# Fitting a minibinder to a bacterial CoA-binding domain

How can a small protein cover exposed hydrophobic side chains while also satisfying the charged groups beside them? Burying a greasy surface is generally favorable, but taking water away from a carboxylate carries a cost. This site on a bacterial CoA-binding domain-containing protein presents both kinds of chemistry to a 67-residue minibinder.

Target sequence: MSKVVAVIGASSDRSKFGNRAVRAFRQHGDTVIPINLHEREIEGLKAYRSVLDVPGPIDMASFYVPPDVGEHVIEEVAQKGIAEVWLNPGAESDRLIARAQALEIRPIVACSIIAIGKDPYEL

Starting binder sequence: DKVIFIVVPRSEFSEERLRRIIEELIRERGFSENVKIYIMRSPNYVTIHLVDEKGLESFAIRLIDLQ

Modelled complex:
């Protein structure tokens, strides 16, 4: 079943995992919302500065930013009503996990690309 | 689906112990001989994904510091 997926730290740089994630979720059949502070379009998709700017509900957010940046973003994720986040390798920290839990967000510490059955190194 | 956490003191963690953990997981969870293994490292976690024709299981080794 397809989902609406926010990619936090999406990038137009096709070598970065934030870009690979956008392409992977699209190939999986999901609606992908790139989140980036500076870019307005990524892989042909409108990019937003915050999940709060996105019209309509978002089912999950996949994080590709350093944990200190993620600590700011998780507050917006909570305000948007997103209850599930994926903290990909390098995005996780004990502090961020604890904050997500305090906000009643379920943090999943895993690579979200692998979780949908794709190989992040072949993208 | 769900990530299973394995807590290991950093002082007791090594690449050899990681190899042993993975081998035990493969055997105990019944993965095939063609299992694909993804190992992704970060400062406080080592994430393992095991994938074969039957499915995917994910494990996170959380590295902790003992006082």
């Amino acid at each position: 079943m397809s989902k609406v997926v926010a990619v936090i730290g999406a990038s137009s740089d096709r070598s970065k995992f934030g870009n690979r994630a956008v392409r992977a979720f699209r190939q999986h059949g999901d609606t992908v919302i790139p989140i980036n502070l500076h870019e307005r379009e990524i892989e042909g998709l409108k990019a937003y500065r915050s999940v709060l700017d996105v019209p309509g509900p978002i089912d999950m957010a996949s994080f590709y930013v350093p944990p200190d940046v993620g600590e700011h973003v998780i507050e917006e994720v909570a305000q948007k009503g997103i209850a599930e986040v994926w903290l990909n390798p390098g995005a996780e920290s004990d502090r961020l996990i604890a904050r997500a839990q305090a906000l009643e967000i379920r943090p999943i510490v895993a690579c979200s690309i692998i979780a949908i059955g794709k190989d992040p190194y072949e993208l | 689906d769900k990530v299973i956490f394995i807590v290991v003191p950093r002082s007791e963690f090594s690449e050899e112990r990681l190899r042993r953990i993975i081998e035990e997981l493969i055997r105990e969870r019944g993965f095939s001989e063609n299992v694909k293994i993804y190992i992704m490292r970060s400062p406080n976690y080592v994430t393992i994904h095991l994938v074969d024709e039957k499915g995917l299981e994910s494990f996170a080794i959380r590295l902790i510091d003992l006082q």

All structures here are computed, and each mutation's effect is inferred from a prediction of the interface, not measured. Mutations are always in the binder, and each mutant is compared with the parent, the best design up to that point.

## S42H

Q: What does S42H, on the binder's second strand, do?

A: The mutant scores below the parent. S42 hydrogen-bonds to the target's E92, whereas the histidine version cannot be placed reliably. A ring may be too bulky to stand in for the small hydroxyl group.

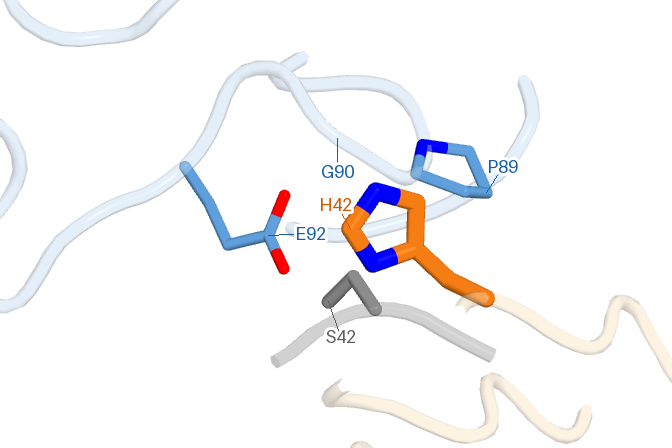
S42H, with the old side chain in gray, the new one in orange, and target residues P89, G90 and E92 in blue. Throughout, dashed lines are the polar contacts of just the one model drawn; the text goes by what most predictions agree on, which may be fewer bonds.

## K36Y

Q: How does K36Y, on the same strand, fare?

A: It is predicted to be harmful. K36 forms a salt bridge with the target's D119, which neutral tyrosine cannot do. That loss is a plausible cause, though the mutant's position on the target is uncertain.

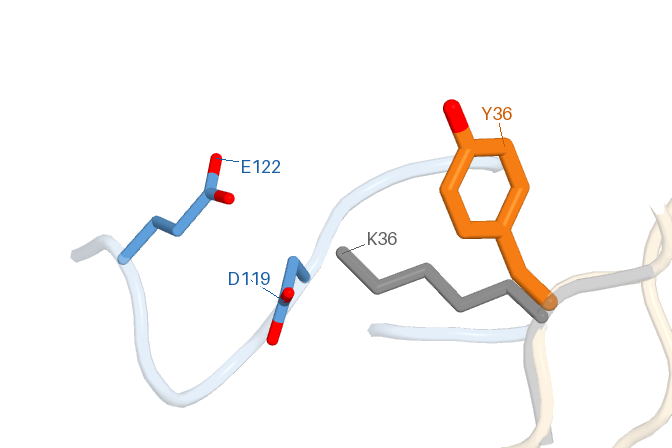
K36Y beside target residues D119 and E122.

## P43G

Q: What follows from P43G, in a binder loop?

A: The mutant comes out behind in the prediction. P43 has no consistent target contact and the mutant has no dependable pose, so contacts do not explain this. Glycine may loosen a loop that proline stiffens.

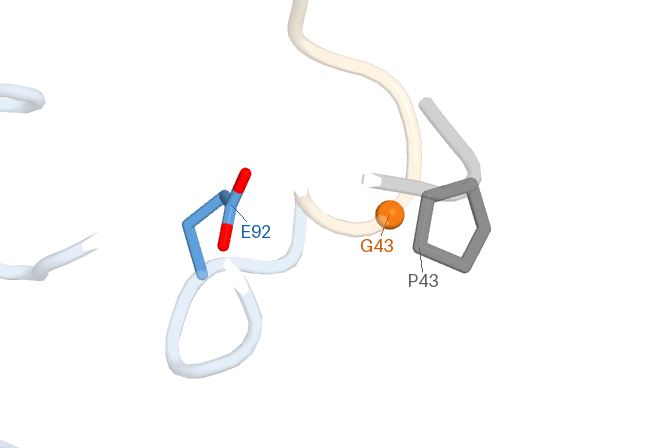
P43G laid onto the parent's pose, near target residue E92.

## F5W and R62N

Q: What happens when F5W on the first strand accompanies R62N on the fourth?

A: The pair scores far above the starting design and becomes the parent. W5 rests against the target's V109, as F5 did, but offers a larger ring system. N62 only grazes the target's D94, giving up arginine's salt bridge. The binder's Y45 also gains contact with the target's S93 and a hydrogen bond to the backbone of D94. This comparison alone cannot credit either mutation.

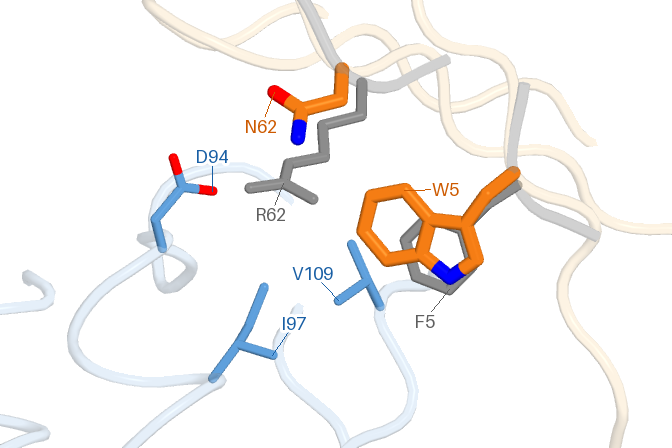
F5W and R62N with target residues D94, I97 and V109.

## H49I and N62K

Q: How does the design respond to H49I, on the third strand, together with N62K?

A: They are predicted to impair binding severely. H49 lies against the target's A110, C111 and I114 and hydrogen-bonds to the backbone of C111, while N62 brushes the target's D94. Isoleucine cannot supply that hydrogen bond, which may matter, but two mutations and an unresolved pose leave the cause open.

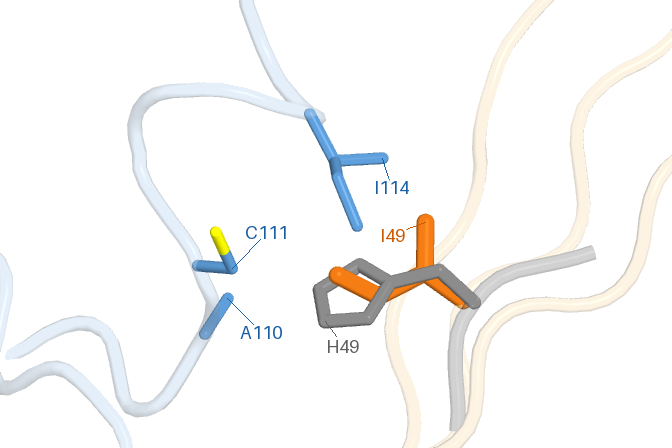
H49I among target residues A110, C111 and I114.

## Y38F

Q: Y38F removes a hydroxyl from the second strand. What is the result?

A: The mutant scores below the parent. Y38 contacts the target's I114, D119 and Y121 and hydrogen-bonds to D119. Phenylalanine still meets I114 and D119 and trades Y121 for P120, but loses the hydrogen bond. The hydroxyl therefore seems useful where the ring approaches a carboxylate.

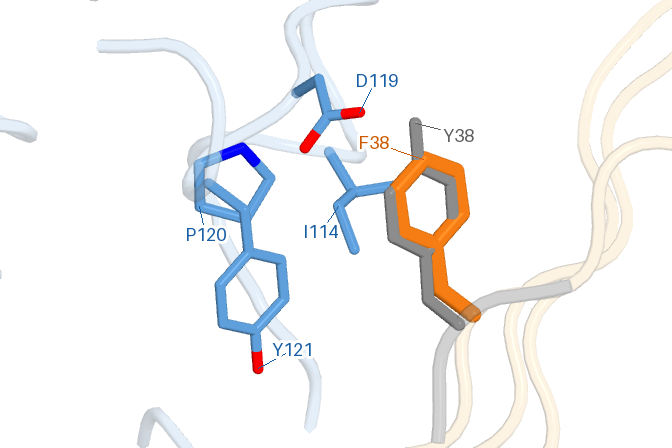
Y38F with target residues I114, D119, P120 and Y121.

## Y45V

Q: Where does Y45V, on the third strand, leave the design?

A: It comes out far behind in the prediction. Y45 covers the target's E92, S93 and I97 and hydrogen-bonds to both the side chain and backbone of D94. The mutant finds no convincing placement, probably because valine has neither the reach nor the hydroxyl for this role.

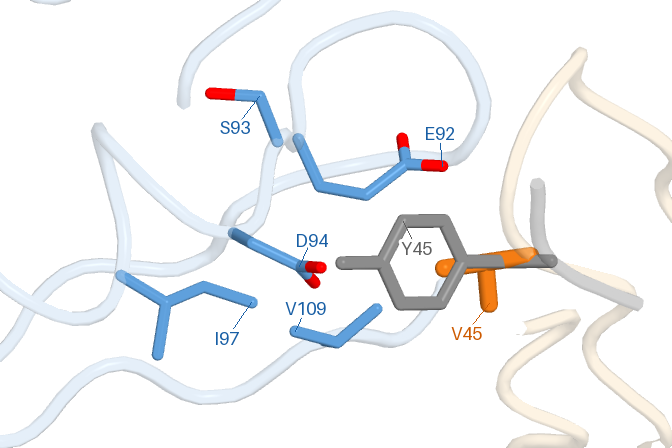
Y45V with target residues E92, S93, D94 and I97.

## M40E

Q: What is the effect of M40E, on the second strand?

A: It is predicted to be very harmful. M40 nestles among the target's P89, C111, I114 and Y121, while the glutamate mutant yields no trustworthy complex. Burying a charge among these largely nonpolar side chains is likely to be costly.

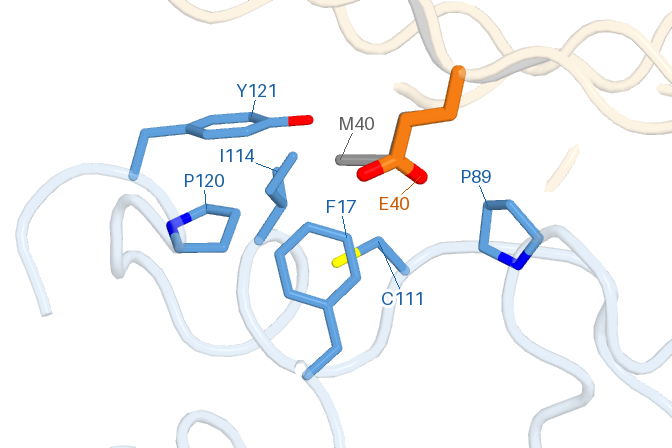
M40E among target residues including P89, C111, I114 and Y121.

## S42Y and N62I

Q: How do S42Y and N62I fare together?

A: The mutant scores far below the parent. S42's hydrogen bond to the target's E92 and N62's light contact with the target's D94 give way to an uncertain pose. Crowding at position 42 would fit the S42H result, although placing isoleucine near an acid could also contribute.

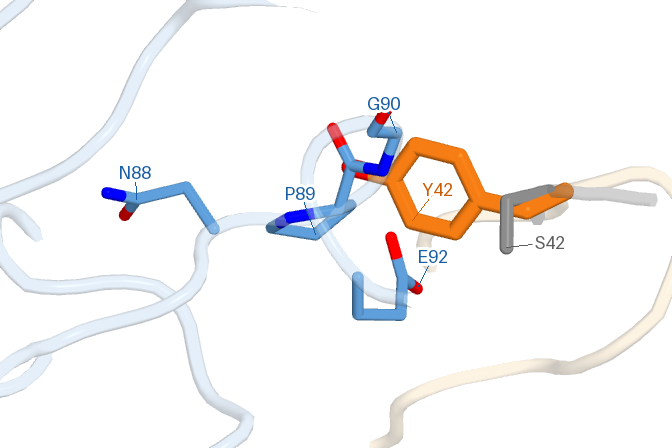
S42Y laid onto the parent's pose, with target residues N88, P89, G90 and E92.

## Y38L and S58N

Q: What comes of combining Y38L with S58N, on the fourth strand?

A: Binding is predicted to be greatly impaired. Leucine lacks the ring and hydroxyl with which Y38 engages the target's I114, D119 and Y121, whereas S58 only skims the target's A110. Y38F makes position 38 a reasonable suspect, but this mutant has no reliable pose and S58N may share the responsibility.

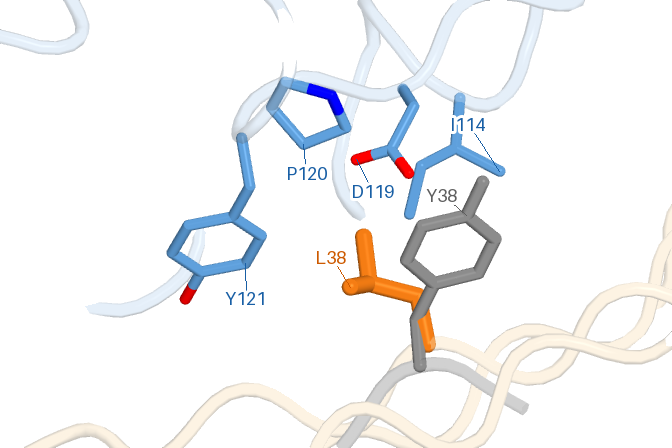
Y38L with target residues I114, D119, P120 and Y121.

## D1F

Q: Does D1F, at the binder's amino terminus, make a difference?

A: Yes, it scores far below the parent. In that parent D1 touches the target's W86, so an aromatic replacement might look attractive, yet the mutant cannot be positioned with confidence. The contacts do not account for so large a drop.

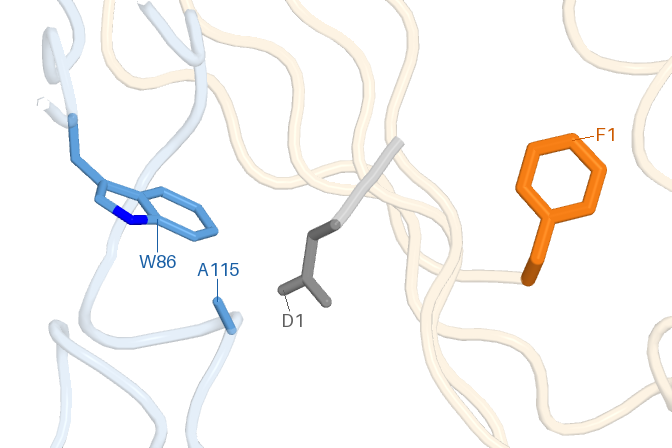
D1F laid onto the parent's pose, with target residues W86 and A115.

## A60I

Q: A60I enlarges a side chain on the fourth strand. How does it compare?

A: The prediction puts it far behind. A60 makes only glancing contact with the target's V109, and the isoleucine mutant has no well-defined pose. There may be too little room for a branched side chain, since light contact need not mean an empty pocket.

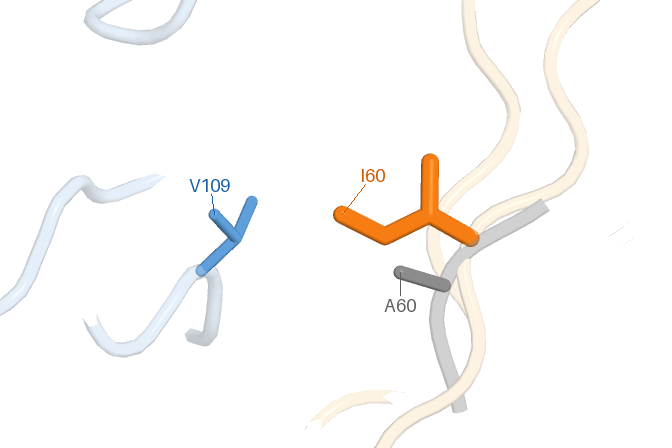
A60I beside target residue V109.

## M40F

Q: What does M40F do?

A: It is predicted to improve binding, and F40 joins W5 and N62 in the parent. Phenylalanine meets the same target residues as methionine: P89, C111, I114 and Y121. A rigid ring may fill this nonpolar patch more fully, an interpretation consistent with glutamate's poor showing.

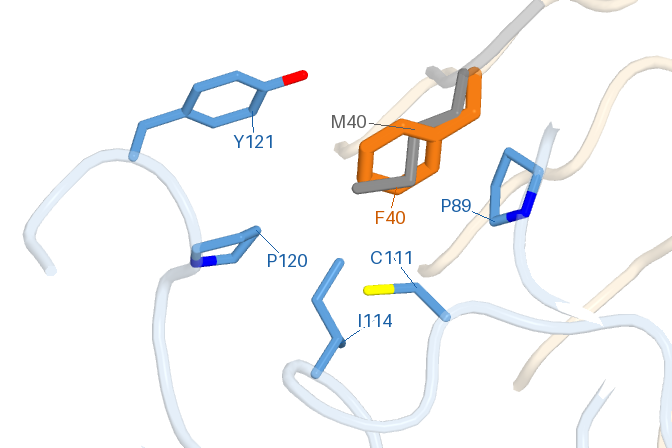
M40F among target residues P89, C111, I114, P120 and Y121.

## N62R

Q: N62R restores the starting residue. What is the outcome?

A: The mutant comes out ahead in the prediction and becomes the parent. Asparagine's faint contact with the target's D94 turns back into a salt bridge, for which arginine has both the length and the charge. This suggests that F5W drove the earlier gain despite R62N, although position 40 has changed in between.

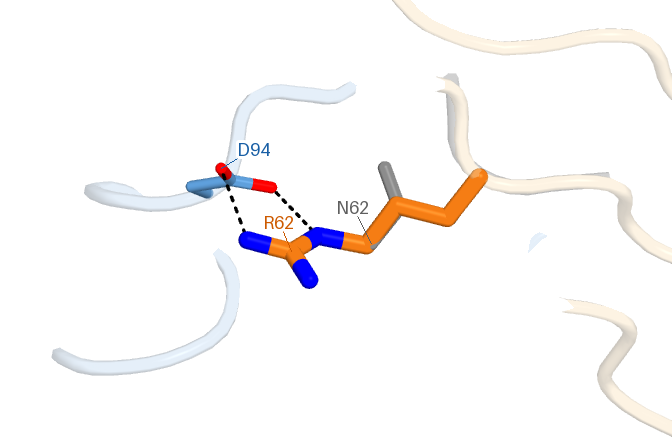
N62R beside target residue D94.

## S42T

Q: How does S42T compare with the parent?

A: It scores about the same, so the parent keeps serine. Threonine preserves the hydrogen bond to the target's E92 and adds contact with P89. Elsewhere, the binder's T47 gains contact with the target's V109, while the binder's Y38 loses the target's Y121. A small hydroxyl-bearing residue appears sufficient here.

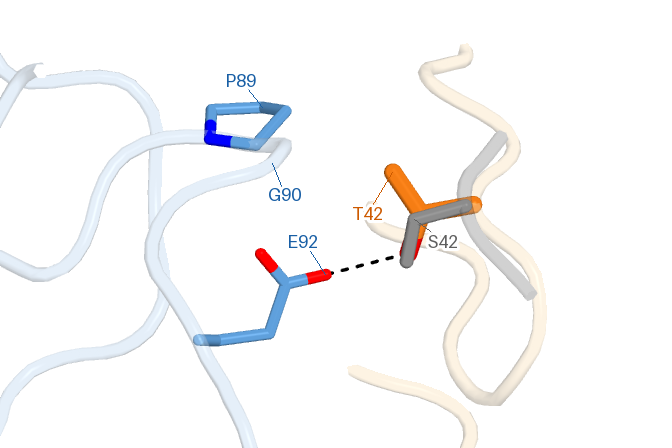
S42T with target residues P89, G90 and E92.

## Y45F and L56G

Q: What happens when Y45F is paired with L56G, on the fourth strand?

A: The combination is predicted to be very harmful. Y45F removes the hydroxyl from a residue that hydrogen-bonds to the target's D94, and L56G deletes the side chain covering the target's I114 and A115. Glycine may also weaken the strand. The resulting pose is uncertain, and the two effects cannot be separated.

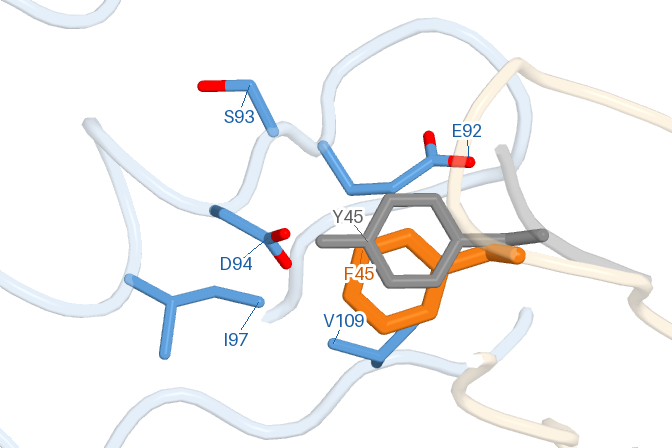
Y45F with target residues E92, S93, D94 and I97.

## L56F and R62H

Q: Where do L56F and R62H together place the design?

A: It scores far below the parent. F56 keeps leucine's contact with the target's A115 but loses I114. H62 hydrogen-bonds to the target's D94 in place of arginine's salt bridge. Poorer hydrophobic coverage, weaker charge pairing or both could be responsible.

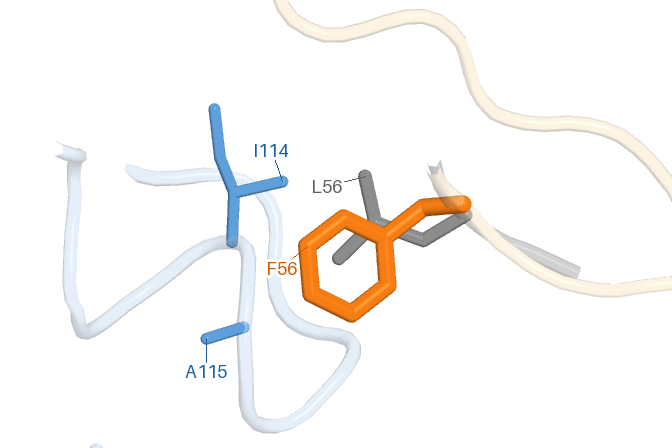
L56F with target residues I114 and A115.

## K2N and V3P

Q: What is the effect of K2N and V3P, in the amino-terminal loop?

A: The pair is predicted to be harmless, scoring about level with the parent, and is not carried forward. K2 brushes the target's R106, and N2 adds equally faint contacts with P107 and I108. P3 settles against the target's V109, where V3 only skims I108, V109 and A110. These local shifts seem to matter little overall.

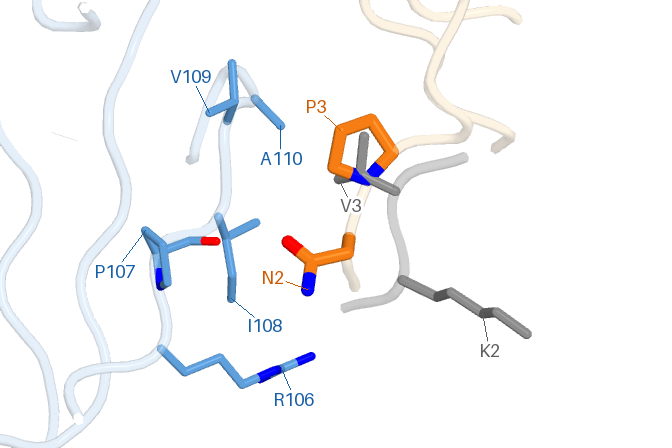
K2N and V3P with target residues R106, P107, I108, V109 and A110.

## The final design: F5W and M40F

The best design carries F5W and M40F, with position 62 returned to arginine. It scores far above the start, and its interface is predicted with confidence.

Final binder sequence: DKVIWIVVPRSEFSEERLRRIIEELIRERGFSENVKIYIFRSPNYVTIHLVDEKGLESFAIRLIDLQ

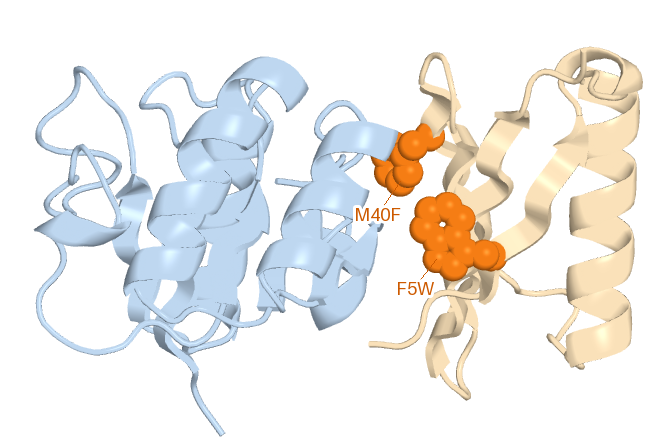
The whole final complex, with the target in pale blue, the binder in pale orange, and the side chains changed by F5W and M40F as orange spheres.

## What this target wants from a binder

The predictions favor a sheet face that covers the target's nonpolar residues and supplies partners for the acids around them. At binder position 40, phenylalanine is preferred to methionine against the target's P89, C111, I114 and Y121. Tryptophan appears to suit position 5, over the target's V109, and leucine at 56 covers the target's I114 and A115.

For the target's acids, the favored partners are tyrosine at binder position 38 for D119, serine or threonine at 42 for E92, and tyrosine at 45 with arginine at 62 for D94. The binder's H49 adds packing and a hydrogen bond to the target's C111 backbone, although it and L56 are tested only in double mutants.

The predictions argue against a negative charge at binder position 40, bulky residues at 42 or 60, removing the hydroxyl at 38, and shrinking the side chain at 45. They also favor keeping the binder's D1, K36 and P43 over the replacements tried, even though contacts explain those preferences only in part.